# A nanobody against a T5 Orf172 domain protein

The starting design was a 114-residue nanobody set against a largely helical surface of its target, a bacteriophage T5 Orf172 DNA-binding domain-containing protein from Enterobacterales. Every structure and every effect on binding described here came from computation, not experiment.

Target sequence: MEKQQFLYLVKVQNKHTGEVFVKLGYTGEILRRRKELSARNEHYEYSEYRLFRHDNKSKGYFYDEQTIHDVSSPYRARINRYAMPDGYTECYEYMYIYTLIECLHILGYRSVYDELPEPPQMFAWN

Starting nanobody: QVQLVESGGGLVQAEGSLRLSCLVSGDIFRILMIGWYRQAPGKQREFVARIGLLGDIQYADSVRGRFTISKDNSKKTLYLQMGSLQPEDTAVYYCRLLGAEDYWGQGTQVTVSS

Co-folded model of the target and the binder:
């Protein structure tokens, strides 16, 4: 069985400063990629994944992801590569997420999964 | 449905100037970017300048400060004002519009003599 490719958006939060970004990425194995990002970038928390697939094609996702990064390059967040060794050039200020979604839609991608936000811890208090 | 036609190329002396035009025809709905690329003999096509989705402008480092991209929406025309031209700017210049489809013009030749 061929693995399905995804473009994904994910909320990225600095555990120490609370600063929030959004990352655009590409993967053929989203469960492994989630684990890799958390393990390699220990200063950041990754949550609220949104997965996208193209309406008509199953190939070329990596090229399309790079195209969006190229066009979006003036809006990239400045992240220390030593603090985030995996993906530091693929992040944007969080509010840029709406523009990233529009870019995806223009190129023919649609959301197929949106991870819900975690409930506030106050619900866990009883 | 969308056509891009470049014009304004030609032969110019070093340190001279040229203004390229790209007339866009057809139904333009939503675009990711519109811009200029160039290809010198024996080289790969390379980025020159673009206007992005939010109206942001980007230039290749080799042309920054010498070239100016602009557009006139009422005339459906993209421009490239090229100044301080050097022989290494000699190339075929292409207009590109990227949206749901990837459109390229036929190209216009720019030749800069020393």

Numbering is sequential along each chain, with no antibody scheme. In the binder's CDR1, Leu32 lay against target Val71, Cys103 and Leu107, Met33 met Val71, and Arg30 formed a salt bridge with Glu102. In CDR2, Leu53 covered target Glu102 and Ile106, and Leu54 covered Tyr75 and Thr99. Binder Arg50, Asp56 and Gln58 added hydrogen bonds along the target stretch from Asp70 to Tyr75.

Each round altered the parent sequence, meaning the best design up to that point.

## Round 1: tyrosine in place of Arg96

Consider tyrosine in place of Arg96 in CDR3, which was predicted to worsen binding greatly. The arginine had only grazed target Tyr63, yet the variant could not be placed reliably on the target. So slight a contact did not explain the loss.

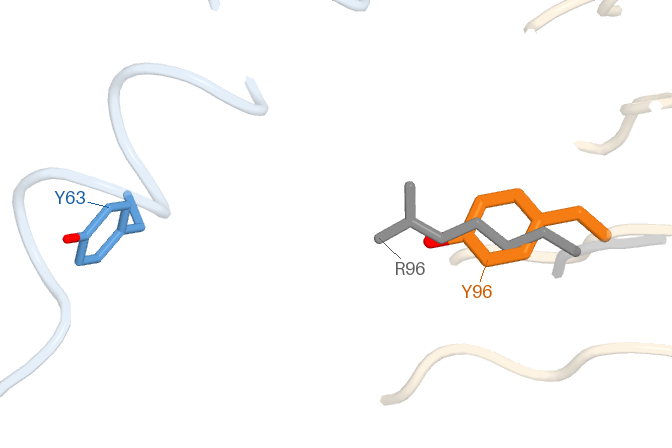
Tyrosine (orange) in place of Arg96 (gray) is shown with target Tyr63 (blue). Each close-up shows one of several predicted models, with close polar atoms joined by dashes; the discussion ignores those that don't recur across predictions.

## Round 2: alanine in place of Gly99

Introduced into CDR3, alanine in place of Gly99 left the predicted affinity about the same. Both residues merely brushed target Ile106 and Leu107, although binder Leu32 lost its contact with Val71. The change was not kept.

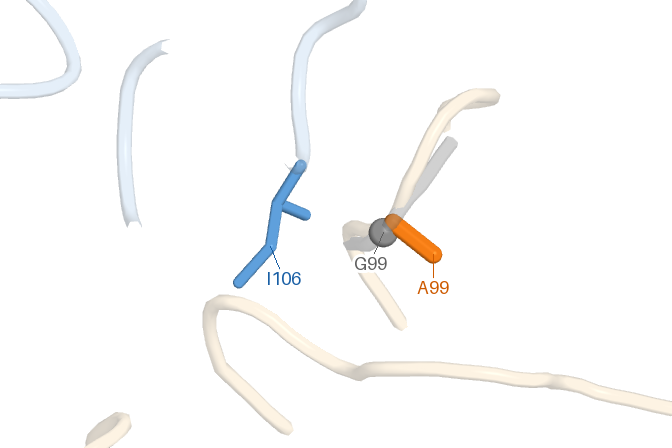
Alanine in place of Gly99 is shown with target Ile106.

## Round 3: phenylalanine in place of Leu53

The variant with phenylalanine in place of Leu53 was expected to bind far more weakly than the parent sequence. The leucine had rested on target Glu102 and Ile106, whereas the variant had no dependable binding mode. The rigid ring may have been harder to seat against this helix.

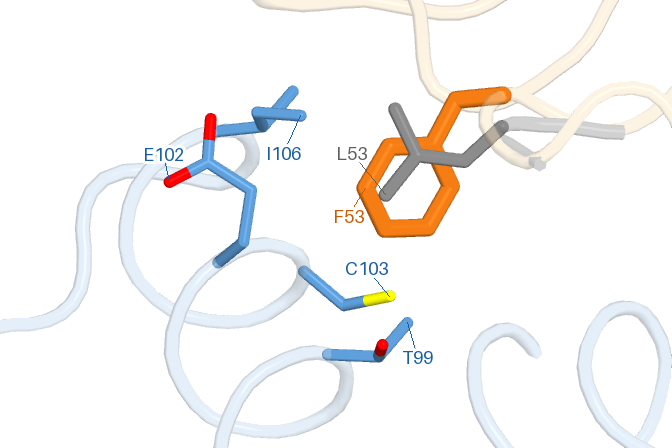
Phenylalanine in place of Leu53, laid onto the parent's pose, is shown with target Thr99, Glu102, Cys103 and Ile106.

## Round 4: serine in place of Gln58

For serine in place of Gln58, the prediction was essentially unchanged binding. Glutamine had hydrogen-bonded to target Ser73 and the Val71 backbone and leaned on Pro74, while serine only skimmed Pro74. Those bonds apparently added little net benefit, but the parent sequence stood.

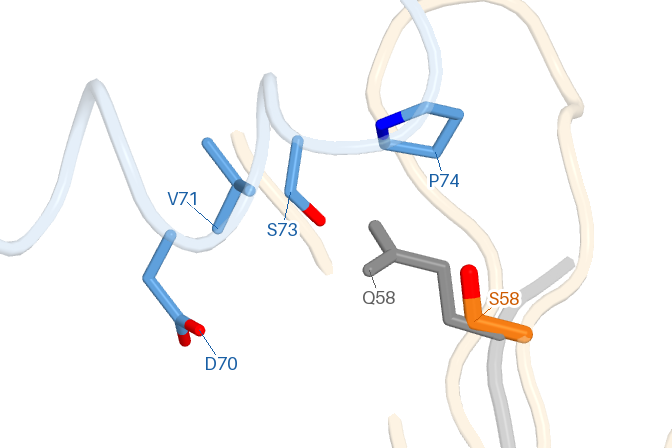
Serine in place of Gln58 is shown with target Asp70, Val71, Ser73 and Pro74.

## Round 5: tyrosine in place of Ala100

Consider tyrosine in place of Ala100 in CDR3, which improved predicted binding. Alanine had scarcely reached target Ile106. Tyrosine lay against His54, Asp55 and Gly108, hydrogen-bonded to Asp55 and Asn56, and made a backbone-to-backbone hydrogen bond with Ile106. A large ring with a polar tip plausibly suited this patch, much of it polar loop. The change was carried forward.

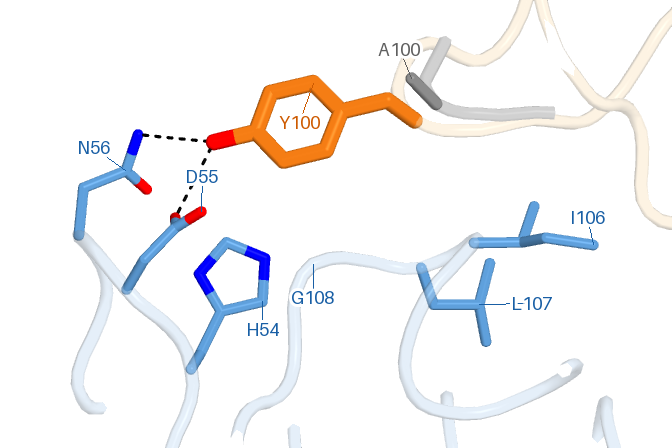
Tyrosine in place of Ala100 is shown with target His54 to Asn56 and Ile106 to Gly108.

## Round 6: tryptophan in place of Leu32

Introduced into CDR1, tryptophan in place of Leu32 severely compromised the computed affinity. Leucine had fitted against target Val71, Cys103 and Leu107, but no convincing complex emerged with tryptophan. The indole was probably too large for this nonpolar site.

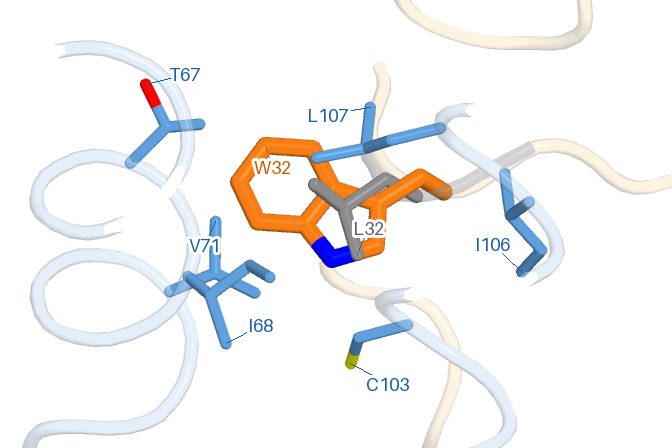
Tryptophan in place of Leu32, laid onto the parent's pose, is shown with target residues including Val71, Cys103 and Leu107.

## Round 7: isoleucine, phenylalanine and aspartate in place of Arg30, Leu32 and Gly52

The variant with isoleucine in place of Arg30, phenylalanine in place of Leu32 and aspartate in place of Gly52 was expected to bind far more weakly. It removed the partner of target Glu102, enlarged a nonpolar contact residue, and put a charge where the CDR2 glycine had grazed Val71. Its placement was uncertain, and no single change could be blamed.

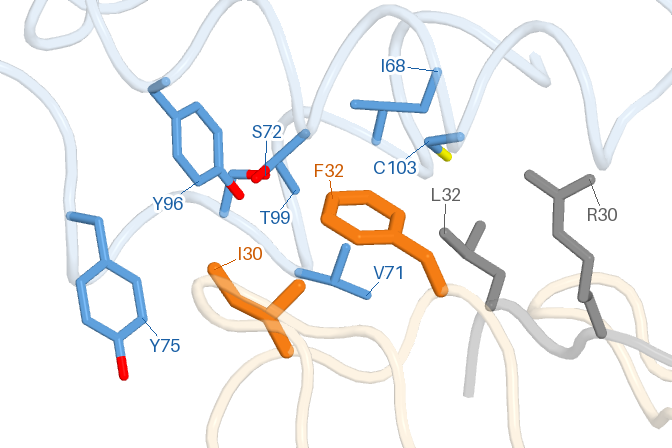
Phenylalanine in place of Leu32 and isoleucine in place of Arg30 are shown with target residues including Ile68, Val71, Tyr75 and Cys103.

## Round 8: lysine, phenylalanine and serine in place of Arg50, Leu53 and Gln58

For lysine in place of Arg50, phenylalanine in place of Leu53 and serine in place of Gln58, the prediction was much weaker binding. Lysine, like arginine in this parent, only brushed target Asp70 and Val71, and serine held no lasting contact. The ring met Thr99 and Cys103 as well as Glu102 and Ile106. Despite that wider coverage, rounds 3 and 4 made phenylalanine the likeliest cause.

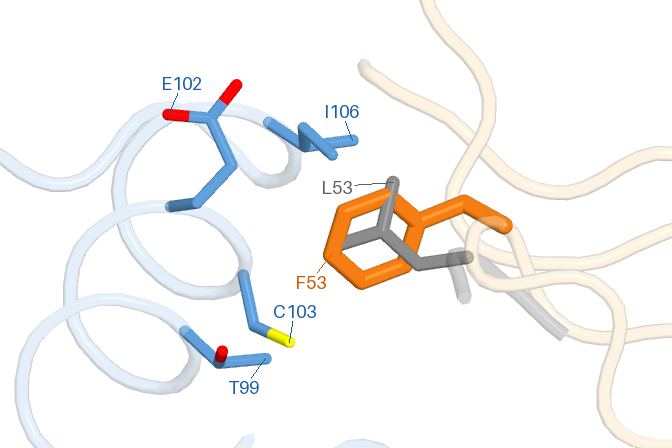
Phenylalanine in place of Leu53 is shown with target Thr99, Glu102, Cys103 and Ile106.

## Round 9: phenylalanine in place of Leu98

Consider phenylalanine in place of Leu98 in CDR3, which sharply worsened modelled binding. Leucine had rested on target Leu107, and the variant found no trustworthy position. The site may have lacked room for a broad ring.

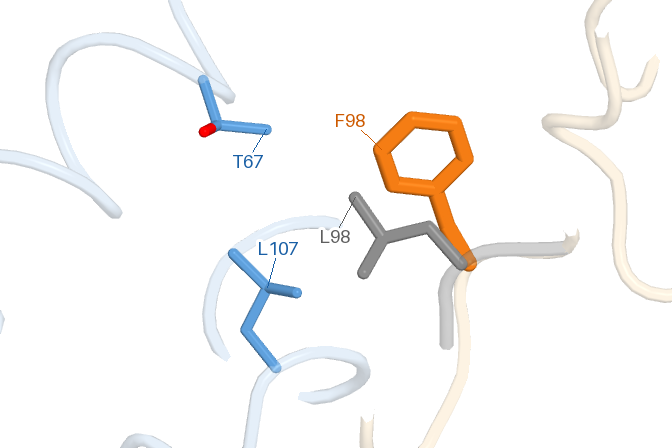
Phenylalanine in place of Leu98, laid onto the parent's pose, is shown with target Thr67 and Leu107.

## Round 10: arginine in place of Asp56

Introduced into CDR2, arginine in place of Asp56 greatly reduced the predicted affinity. Aspartate had lain against target Tyr75, but arginine met Pro74 and the binder shifted. Its Leu53 lost target Glu102, and its Leu54 lost Tyr75 and Thr99. The longer, positive side chain seemed to unseat its neighbours.

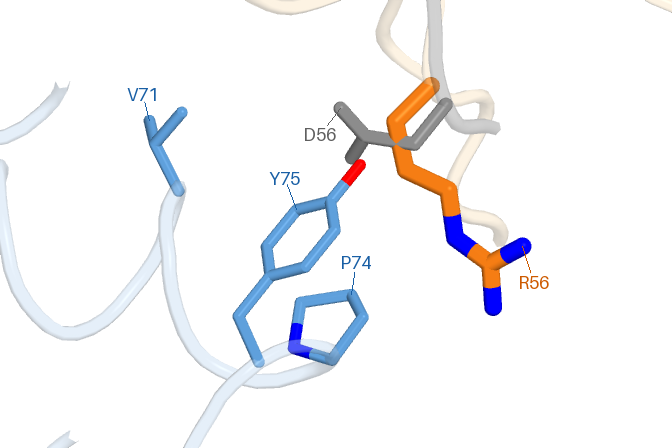
Arginine in place of Asp56 is shown with target Val71, Pro74 and Tyr75.

## Round 11: phenylalanine in place of Leu32

The variant with only phenylalanine in place of Leu32 was expected to bind more weakly than the parent sequence. The ring kept leucine's partners and added target Thr67 and Ile68, but binder Tyr100 lost contact with His54. Extra bulk here may have disturbed the fit elsewhere.

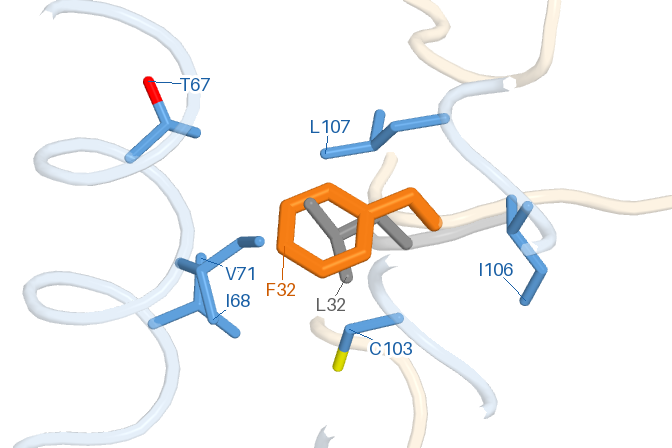
Phenylalanine in place of Leu32 is shown with target residues including Thr67, Ile68, Val71, Cys103 and Leu107.

## Round 12: alanine in place of Leu53

For alanine in place of Leu53, the prediction was a large loss of binding. No reliable complex was obtained, presumably because a methyl group could not cover target Glu102 and Ile106 as leucine had. Together with round 3, this suggested a narrow preference in size and shape.

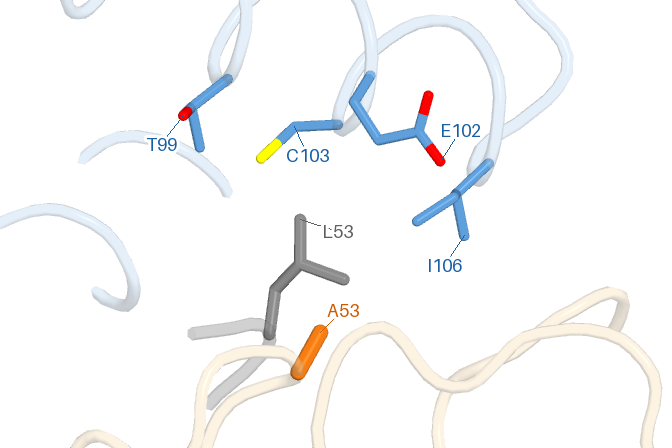
Alanine in place of Leu53, laid onto the parent's pose, is shown with target Thr99, Glu102, Cys103 and Ile106.

## Round 13: leucine in place of Tyr100

Consider leucine in place of Tyr100, which made computed binding far worse. The variant had no assured placement, and leucine's side chain could not offer hydrogen bonds to target Asp55 and Asn56. Hydrophobic bulk alone appeared insufficient.

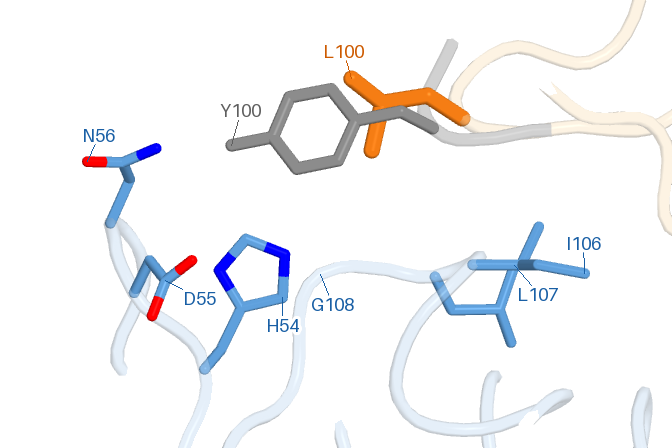
Leucine in place of Tyr100 is shown with target His54 to Asn56 and Ile106 to Gly108.

## Round 14: glutamine in place of Asp56

Introduced into CDR2, glutamine in place of Asp56 improved the predicted affinity. It kept the contact with target Tyr75 and added a hydrogen bond to the Val71 backbone, which an amide can donate and a carboxylate cannot. This apparently outweighed binder Tyr100 losing its hold on target Asp55. The change joined Tyr100 in the parent sequence.

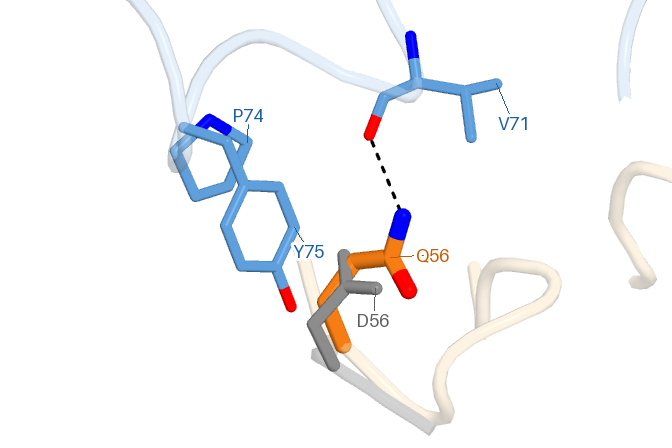
Glutamine in place of Asp56 is shown with target Val71, Pro74 and Tyr75.

## Round 15: alanine in place of Leu32

The variant with alanine in place of Leu32 was expected to bind far more weakly. It could not be positioned with confidence, and alanine was probably too short to span target Val71, Cys103 and Leu107.

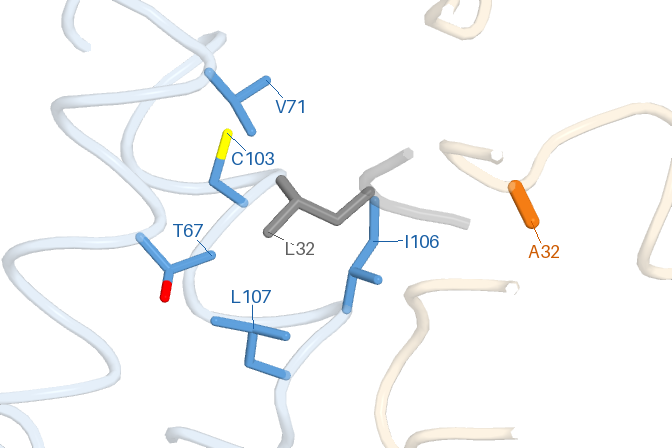
Alanine in place of Leu32, laid onto the parent's pose, is shown with target residues including Val71, Cys103 and Leu107.

## Round 16: serine, arginine and alanine in place of Arg30, Leu98 and Gly99

For serine in place of Arg30, arginine in place of Leu98 and alanine in place of Gly99, the prediction was stronger binding. Ser30 stayed against target Ile106 but gave up the salt bridge to Glu102. Arg98 retained the Leu107 contact and formed a salt bridge with target Asp64, despite the nearby positive charge of Lys57. Ala99 remained peripheral.

Elsewhere, binder Arg50 settled against target Asp70, and Tyr100 regained Asp55 while losing its bond to Asn56. The new salt bridge may have helped, but its effect was not isolated. All three changes were kept.

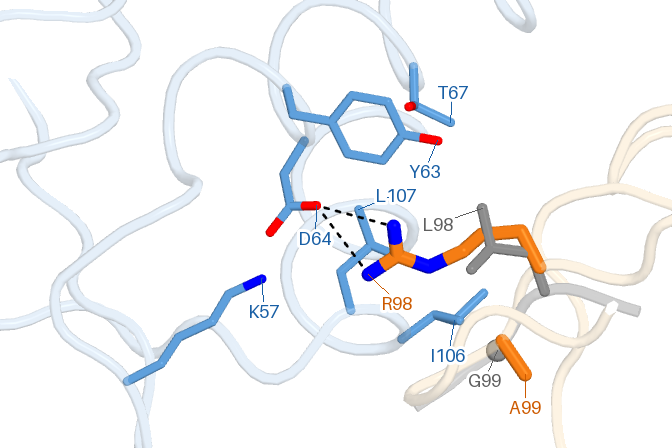
Arginine in place of Leu98 and alanine in place of Gly99 are shown with target residues including Lys57, Asp64, Ile106 and Leu107.

## The final design

The best design carried Ser30, Gln56, Arg98, Ala99 and Tyr100, and was predicted to bind far better than the start. Its interface was modelled with confidence and included hydrogen bonds from binder Arg96 and Asp102 to target Tyr63.

Final nanobody: QVQLVESGGGLVQAEGSLRLSCLVSGDIFSILMIGWYRQAPGKQREFVARIGLLGQIQYADSVRGRFTISKDNSKKTLYLQMGSLQPEDTAVYYCRLRAYEDYWGQGTQVTVSS

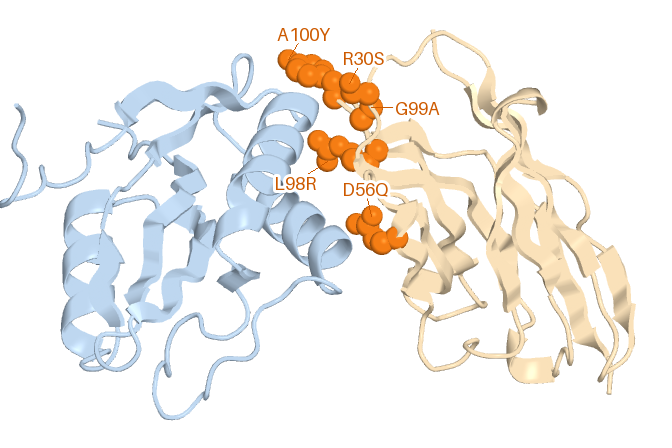
The final complex is shown with the target pale blue, the binder pale orange and the changed side chains as orange spheres.

## What the target wants from a binder

The predictions favored medium-sized aliphatic side chains against the target's helices: binder Leu32 on Val71, Cys103 and Leu107, and binder Leu53 near Glu102. Both smaller and aromatic replacements fared worse.

Around this core, they favored tyrosine at binder position 100 for the patch around target Asp55, and a neutral hydrogen-bond donor, glutamine, at 56. Arginine at 98, within reach of target Asp64, was favored in company with Ser30 and Ala99. Position 58 tolerated serine, and 99 tolerated alanine.

The changes to avoid, by these predictions, were rings at binder positions 32, 53 and 98, alanine at 32 or 53, arginine at 56, leucine at 100, and tyrosine in place of Arg96, however marginal that arginine first appeared.